User: What chemical problem does this site pose for a binder?

Expert: The target is a nucleotidyltransferase domain-containing protein from Bacteria. Its site combines a greasy, proline-rich loop that runs into an aromatic strand with scattered charges of both signs. A binder must cover the greasy part without leaving its own or the target's charges unpaired. The starting binder is a 68-residue minibinder that lays two helices across this surface. All structures and binding effects discussed here are computed estimates, and only experiments could confirm them.

User: Which sequences are we starting from?

Expert: Here are both chains, each numbered from its first residue.

Target: MHGLTKRDMEYILEAVKKHPEIKEVILYGSRAMGNHKKGSDVDLALVGEEVTQKVLRKVYDDLNEELPLPYFFDVLIYHEITNQELKKHIDNLGKSIYKA

Starting binder, the first reference: NEEREEEIEEDIERIIRFIIVIIRLIEQLREVIESEDDDGKKIARIIKRIIRLIRFLFEVILELKRLL

Predicted starting complex, target first:
């Protein structure tokens, strides 16, 4: 899925499902367009009105440090995006990988 | 059989990915050491992550060996 293995997706969902505040996760950036680079970062947007910076930090730590995932992850909170160009990119080119 | 072959291919792909990320972390570690602008906490964190990824890599290699 988007250059991620089935096992990779299982670990990502494990990290996300710990937090019921997260209602959707959107993959964006080069992997969302199907044009990914080996060793490239995975970019995720967390959707949910109750998602906080504490939840973000826990997901970030799980994805980048605790779980057996061989990637550098960037993670952001969708409703906190202030850069309108980034928001349009996520809205237009992002791919939903999880919905609660 | 077909499912086993798919698991083997995924393990090979993940092994390659772990090696790539480990190499990138070693380069980051070298840059931090050469810059001397960040000290032992950042160095220790990068080393900790490298060690954990090597352990994960070893586990995937053992899984692959079992499937073969």
């Amino acid at each position: 899925m988007h250059g991620l293995t089935k096992r990779d997706m299982e670990y990502i969902l494990e990290a996300v499902k710990k937090h019921p505040e997260i209602k959707e996760v959107i993959l964006y950036g080069s992997r969302a367009m199907g044009n990914h680079k080996k060793g490239s970062d995975v970019d995720l947007a967390l959707v949910g009105e109750e998602v906080t910076q504490k939840v973000l930090r826990k997901v970030y730590d799980d994805l980048n440090e605790e779980l057996p995932l061989p990637y550098f992850f960037d993670v952001l909170i969708y409703h906190e995006i202030t850069n309108q160009e980034l928001k349009k990119h996520i809205d237009n080119l992002g791919k939903s990988i999880y919905k609660a | 059989n077909e499912e086993r072959e798919e698991e083997i291919e995924e393990d090979i792909e993940r092994i390659i990915r772990f090696i790539i990320v480990i190499i990138r972390l070693i380069e980051q570690l070298r840059e931090v050491i050469e810059s001397e602008d960040d000290d032992g906490k950042k160095i220790a964190r990068i080393i900790k992550r490298i060690i954990r990824l090597i352990r994960f890599l070893f586990e995937v290699i053992l899984e692959l060996k079992r499937l073969l």

On the target, the greasy stretch is Leu67 to Phe72, with Arg7, Asp41, Glu65 and Glu66 among the charges around it.

User: Begin with helix 1. What about F18W?

Expert: Binder Phe18 packs against target Pro68, Leu69 and Pro70. The replacement keeps an aromatic ring but enlarges it. A large predicted loss follows, and the reference stays. The model no longer settles on a trustworthy placement, so no new contacts can be read. Probably the larger ring is too bulky here.

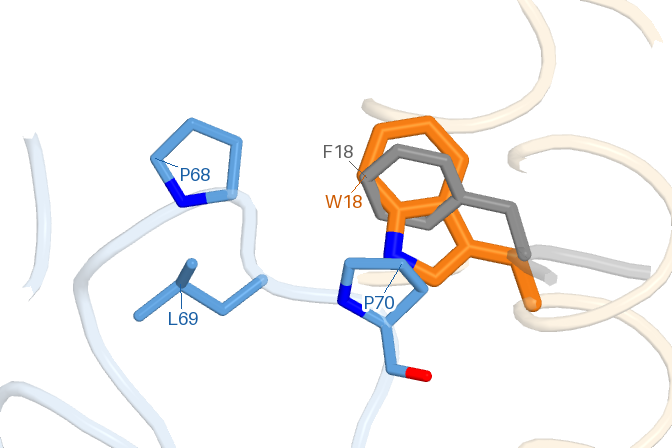
F18W, with the old side chain gray, the new one orange and target residues Pro68, Leu69 and Pro70 blue. Here and below, any dashes link polar atoms that lie close in one sampled model; the discussion ignores those that don't recur across predictions.

User: And the double mutant E13R with F56Y?

Expert: Glu13 packs on target Thr5. Phe56, on helix 2, packs on Glu66, Leu67 and Pro68. Together the replacements bring essentially no predicted change, so the reference stays. Arg13 finds no lasting partner. Tyr56 keeps Leu67 and Pro68 and hydrogen-bonds to the backbone of Glu66, perhaps because its hydroxyl adds polarity to a ring that still covers the loop. The separate effects can't be told apart.

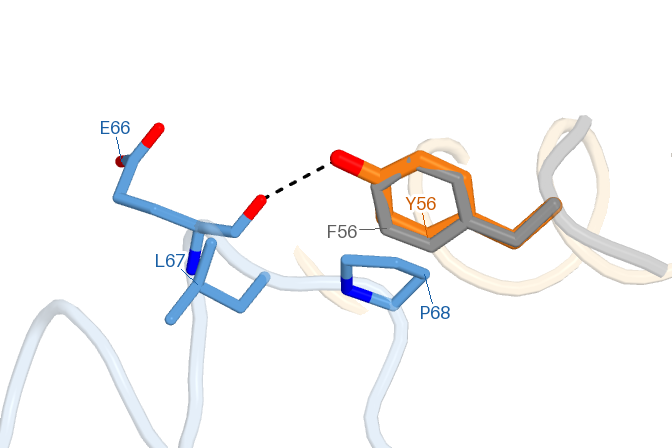
Close-up of F56Y with target residues Glu66, Leu67 and Pro68.

User: What does R49I do, further along helix 2?

Expert: Arg49 reaches the backbone of target Asn64 and Tyr71 through hydrogen bonds and packs on Asn64 and Phe72. Replacing it with isoleucine is predicted to impair binding severely, and the reference stays. The predicted complex loses its definition, leaving no dependable contacts to list. A likely reason is that isoleucine cannot make the side chain's hydrogen bonds.

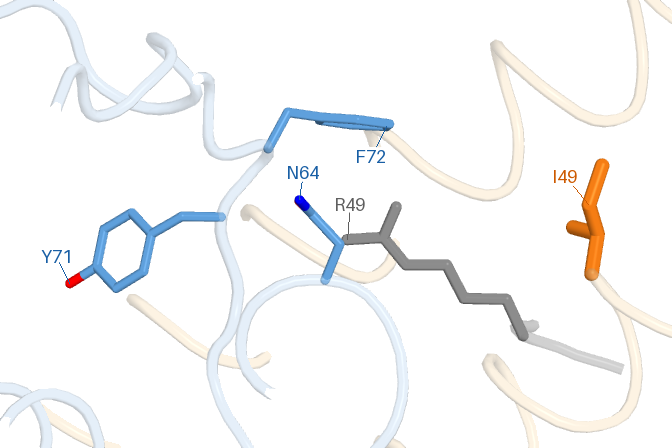
R49I laid onto the reference pose, with target residues Asn64, Tyr71 and Phe72.

User: Does R45S matter?

Expert: Arg45 forms a salt bridge with target Glu65. Its replacement by serine leaves predicted binding about level, and the reference is kept. Ser45 hardly reaches Glu65, and Arg49 also loses its hydrogen bond to the Tyr71 backbone. The Glu65 salt bridge therefore seems to contribute little overall.

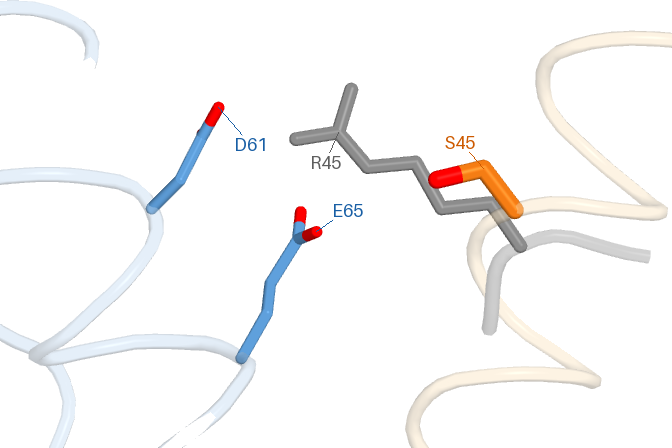
Close-up of R45S with target residues Asp61 and Glu65.

User: Now L25F, back on helix 1.

Expert: Leu25 packs on target Phe72. Phenylalanine would offer a ring to a ring, yet the mutant shows a large predicted loss and is not carried forward. With no reliable placement, its contacts are unknown. The added bulk may be more than this spot can take.

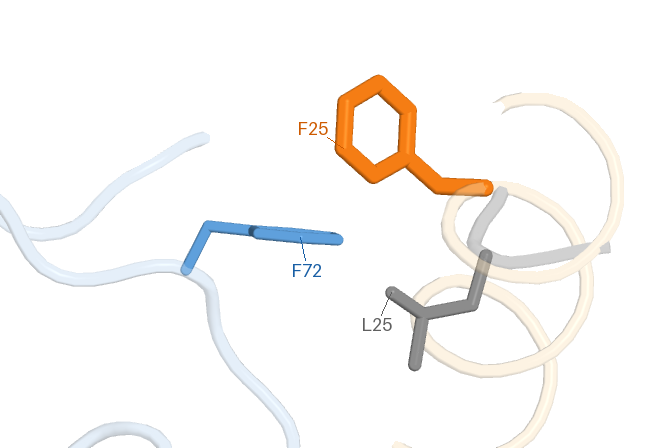
L25F laid onto the reference pose, with target residue Phe72.

User: What if E13I is combined with R49Q?

Expert: Glu13 touches Thr5, while Arg49 has the Asn64 and Tyr71 backbone hydrogen bonds and the packing on Asn64 and Phe72. This pair is predicted to impair binding by a wide margin, so the reference is unchanged. The model gives no dependable arrangement. Glutamine is polar but shorter than arginine and uncharged, which may not suffice at 49; still, the pair does not show which replacement does the harm.

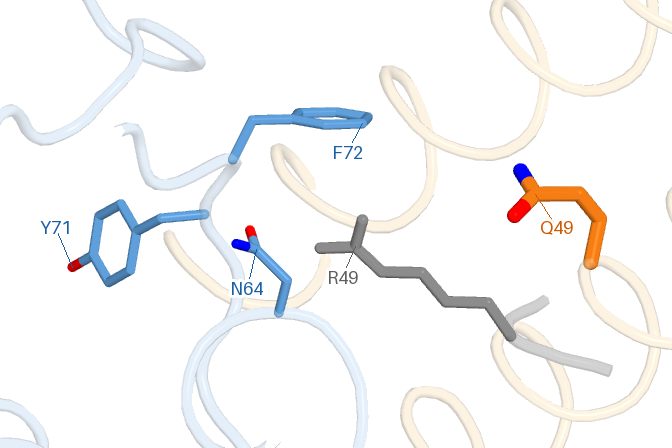
R49Q laid onto the reference pose, with target residues Asn64, Tyr71 and Phe72.

User: Gln28 sits near the end of the contact surface. What about Q28F?

Expert: Gln28 only grazes target Phe72. Its replacement with phenylalanine brings another large predicted loss; the reference stands. The predicted pose is too uncertain to show what Phe28 would touch. Perhaps a large greasy side chain is poorly accommodated at this edge.

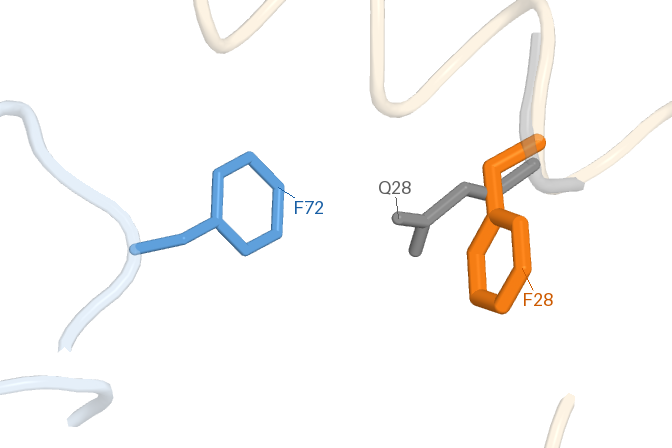
Q28F laid onto the reference pose, with target residue Phe72.

User: And F56W on its own?

Expert: Phe56 packs on Glu66, Leu67 and Pro68 of the target. Tryptophan here is predicted to improve binding, and this mutant becomes the reference. Trp56 keeps all three neighbors, and Arg17 gains a salt bridge with target Asp41. The wider aromatic surface probably covers the Leu67–Pro68 stretch better.

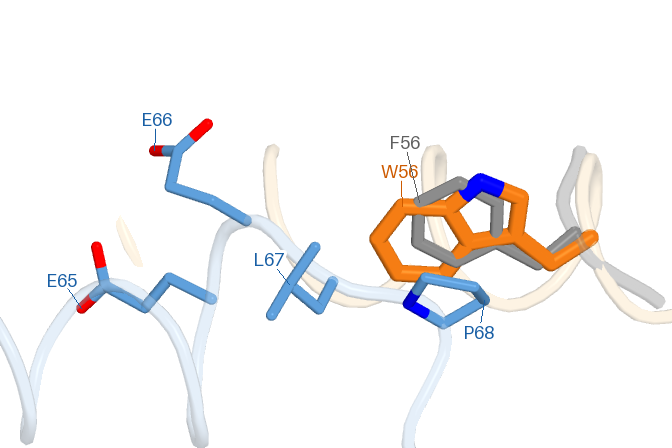
Close-up of F56W with target residues Glu65, Glu66, Leu67 and Pro68.

User: On that new reference, what does V21H do?

Expert: Val21 lies mid-helix 1, against target Pro70 and Phe72. With histidine there is a further predicted gain, and the mutant is the new reference. His21 touches Pro70, Tyr71 and Phe72, although Arg17 gives up its salt bridge with Asp41 and Arg49 its packing on Asn64. A flat, polar aromatic ring plausibly suits this proline and aromatic patch.

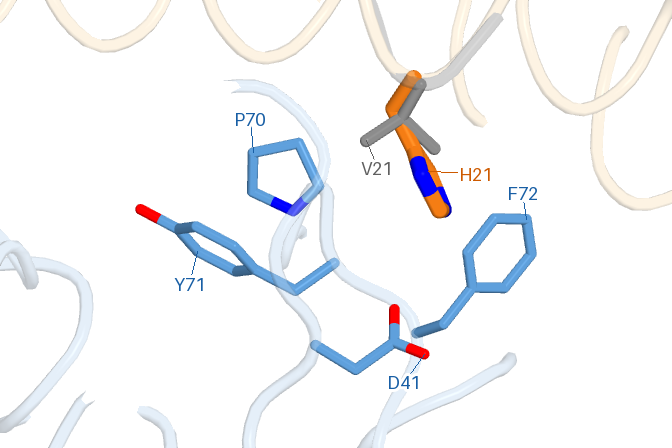
Close-up of V21H with target residues Asp41, Pro70, Tyr71 and Phe72.

User: Could a larger ring serve there, as in H21W?

Expert: His21 is the residue packed on Pro70, Tyr71 and Phe72. Tryptophan in its place gives a large predicted loss, so His21 stays. Trp21 touches the same three residues, but contacts elsewhere disappear: Glu10 with the Arg7 backbone, Glu13 with Thr5, and Arg24 with Phe72. The extra size may disturb how the helix sits.

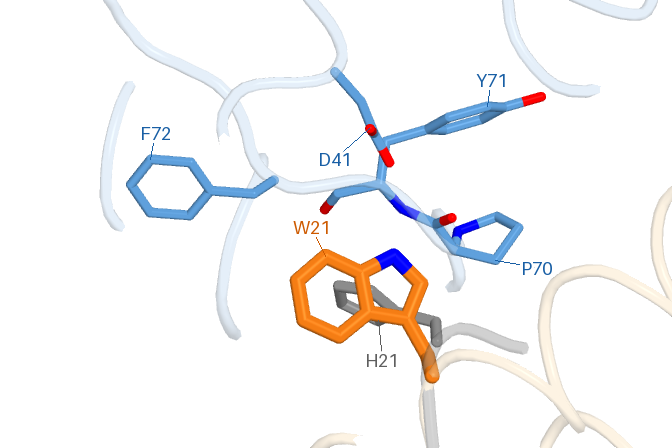
Close-up of H21W with target residues Asp41, Pro70, Tyr71 and Phe72.

User: Does position 56 need an aromatic ring? Consider W56I.

Expert: Trp56 covers Glu66, Leu67 and Pro68. Isoleucine is predicted to impair binding, a plain loss rather than a drastic one, and the reference keeps Trp56. Ile56 holds only Pro68, and Glu10 drops its contacts with target Thr5 and Lys6. The smaller, non-aromatic side chain likely covers too little of the loop.

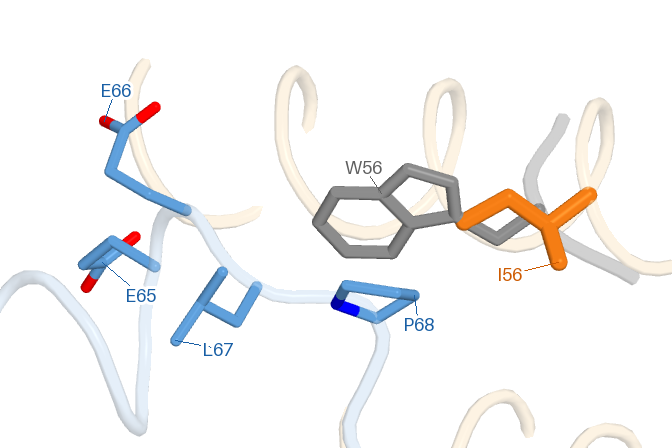
Close-up of W56I with target residues Glu65, Glu66, Leu67 and Pro68.

User: What about I26F, on helix 1?

Expert: Ile26 has no lasting contact with the target. Its replacement leaves the prediction nearly unchanged, and the reference stays. Phe26 doesn't touch the target either, though Arg17 regains its salt bridge with Asp41. Position 26 apparently lies outside the working interface.

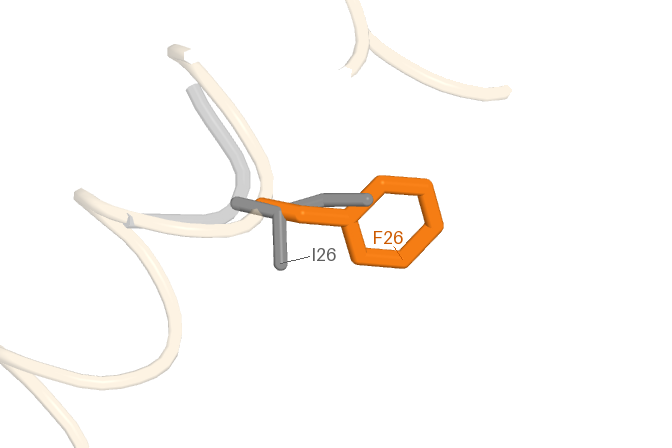
Close-up of I26F, with no target residue near enough to be drawn.

User: Can lysine stand in for arginine in R24K?

Expert: Arg24 pairs with target Asp41, hydrogen-bonds to the Gly39 backbone and packs on Phe72. The mutant is predicted to bind about as well as the reference, which is retained. Lys24 keeps the salt bridge and the Phe72 packing but not the Gly39 hydrogen bond. A positive charge facing Asp41 may be the feature that counts.

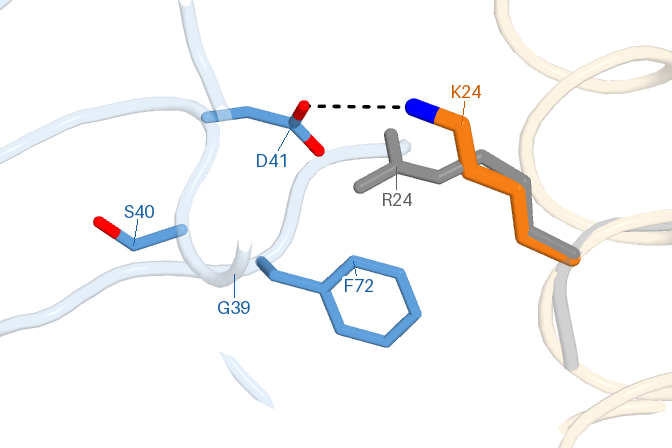
Close-up of R24K with target residues Gly39, Ser40, Asp41 and Phe72.

User: And H21L together with W56K?

Expert: His21 packs on Pro70, Tyr71 and Phe72; Trp56 on Glu66, Leu67 and Pro68. Losing both rings at once brings a large predicted loss, and the reference remains. No trustworthy pose emerges. Lysine is a poor substitute for an aromatic ring over a greasy loop, which may be part of the cause, but the two effects are not separated.

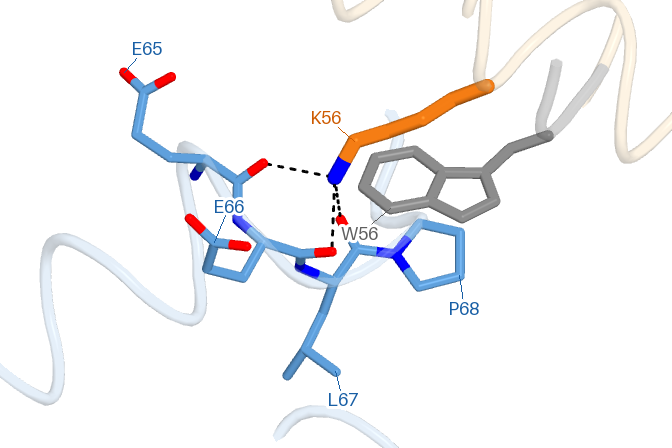
Close-up of W56K with target residues Glu65, Glu66, Leu67 and Pro68.

User: What does E63W do near the end of helix 2?

Expert: Glu63 makes a salt bridge with target Arg7. The tryptophan mutant shows a predicted loss of moderate size and isn't adopted. Trp63 scarcely meets Arg7, and Glu10 loses its hydrogen bond to that residue's backbone. Removing the negative charge opposite Arg7 is the likeliest cause.

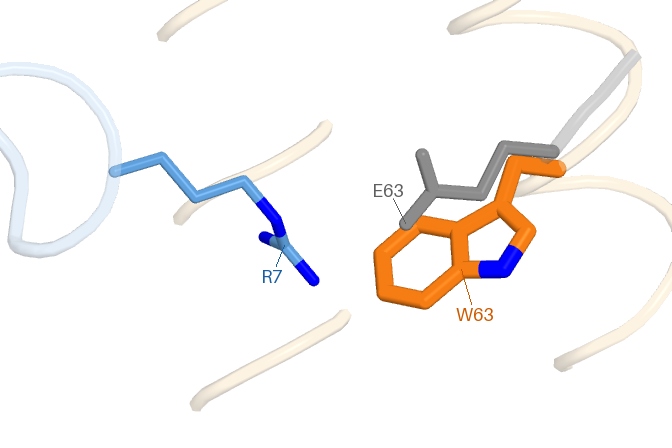
Close-up of E63W with target residue Arg7.

User: Try E13G with R14K.

Expert: Glu13 packs on Thr5. Arg14 packs on Thr5 and Arg7, forms a salt bridge with Asp8 and hydrogen-bonds to the Pro68 backbone, despite sitting near the like charge of Arg7. The pair is predicted to weaken binding greatly; the reference holds. The contacts of the mutant can't be resolved. Since lysine keeps the charge, glycine's tendency to loosen a helix may contribute, but this pair cannot settle it.

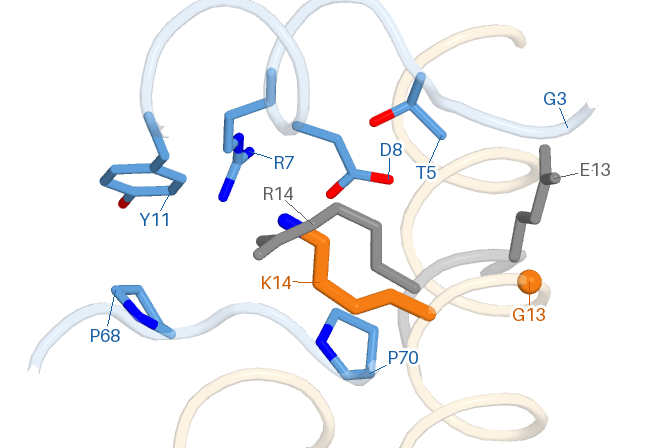
Close-up of R14K and E13G with target residues Gly3, Thr5, Arg7, Asp8, Tyr11, Pro68 and Pro70.

User: And R14S with R49A?

Expert: Arg14 has the contacts just described. Arg49, in the present reference, hydrogen-bonds to the Asn64 backbone and packs on Glu65. Cutting both back yields a large predicted loss, so neither replacement is kept. The pose is again unreliable. Two long, charged side chains vanish together, which probably strips away polar contacts, though their shares remain unknown.

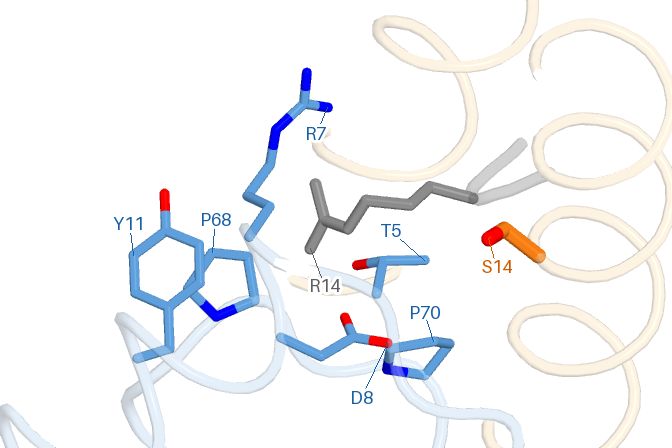
Close-up of R14S with target residues Thr5, Arg7, Asp8, Tyr11, Pro68 and Pro70.

User: What of R52S with V60Y, both on helix 2?

Expert: Arg52 forms a salt bridge with target Glu66 and hydrogen-bonds to the Glu65 backbone; Val60 has no lasting contact. Together their replacements are predicted to improve binding, and this mutant becomes the reference. Ser52 touches nothing steadily, and Tyr60 comes only marginally near Arg7 and Pro68. The binder shifts, Arg49 packs on Asn64 again, and Glu10 loses Thr5 and Lys6. These contacts don't clearly explain the gain, nor which replacement provides it.

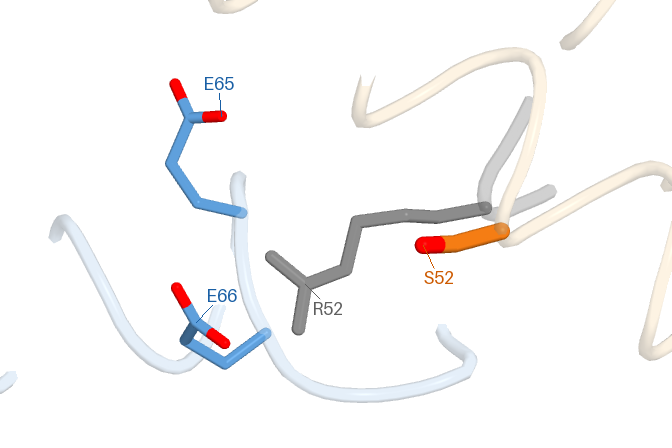
Close-up of R52S with target residues Glu65 and Glu66.

User: On this reference, what about R17L?

Expert: Arg17 packs on target Pro70 and Tyr71. Leucine there causes a large predicted loss, and the reference is unchanged. Leu17 still packs on both residues and adds Lys38, while Arg14 gains a salt bridge with Asp8. The contacts leave this result unexplained.

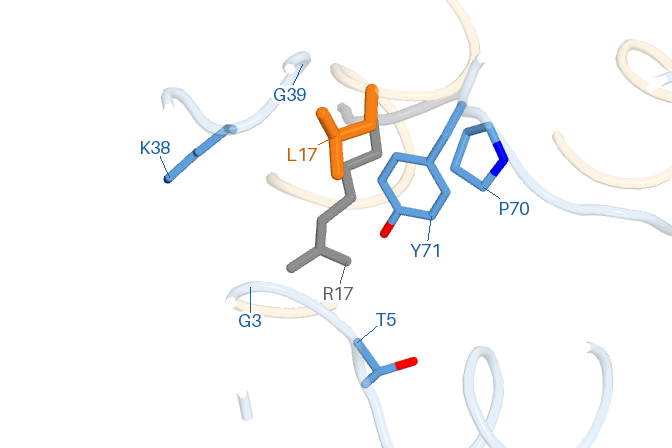
Close-up of R17L with target residues Gly3, Thr5, Lys38, Gly39, Pro70 and Tyr71.

User: Which design comes out best overall?

Expert: The one carrying V21H, R52S, F56W and V60Y, with a large predicted gain over the start.

Best binder: NEEREEEIEEDIERIIRFIIHIIRLIEQLREVIESEDDDGKKIARIIKRIISLIRWLFEYILELKRLL

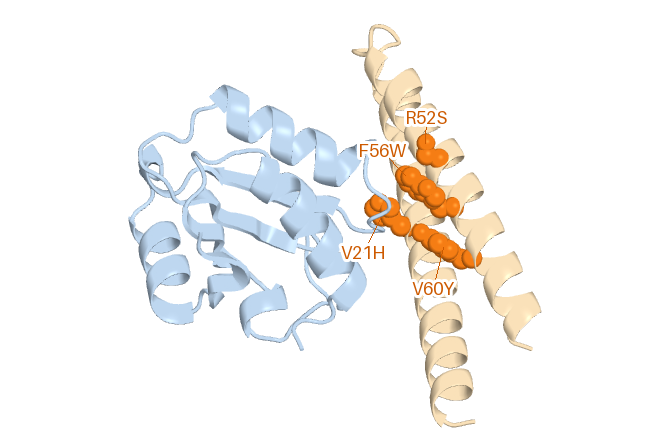
The whole final complex, target pale blue and binder pale orange, with side chains that differ from the start as orange spheres.

User: So what does this target want from a binder?

Expert: The predictions favor aromatic cover over the proline-rich loop, framed by well-placed charges. At 56, a broad aromatic ring over Leu67 and Pro68 looks best; isoleucine is weaker. At 21, histidine is favored over valine against Pro70, Tyr71 and Phe72, while tryptophan is too much. Phe18 and Leu25 are best left alone, since the one larger ring tried at each is heavily penalized, as is phenylalanine at 28.

Among the charges, Arg49 stands out: isoleucine alone is costly, and the pairs containing glutamine or alanine fare badly too. In the final model its side chain hydrogen-bonds to the backbone of Asn64, Glu65, Leu67 and Leu69. Position 24 wants a positive charge near Asp41, and either arginine or lysine serves. Glu63 suits Arg7, and Arg17 should stay, even if the reason is unclear. Arg14 may matter, but it was only changed alongside other residues. Arg45 appears dispensable, and the benefit of R52S with V60Y belongs to the pair until each is tested alone.

The main things to avoid are extra bulk where helix 1 meets the target and the loss of Arg49's polar reach. Contact counting alone is also a poor guide: Trp21 and Leu17 keep their local contacts, yet both are predicted to bind far worse.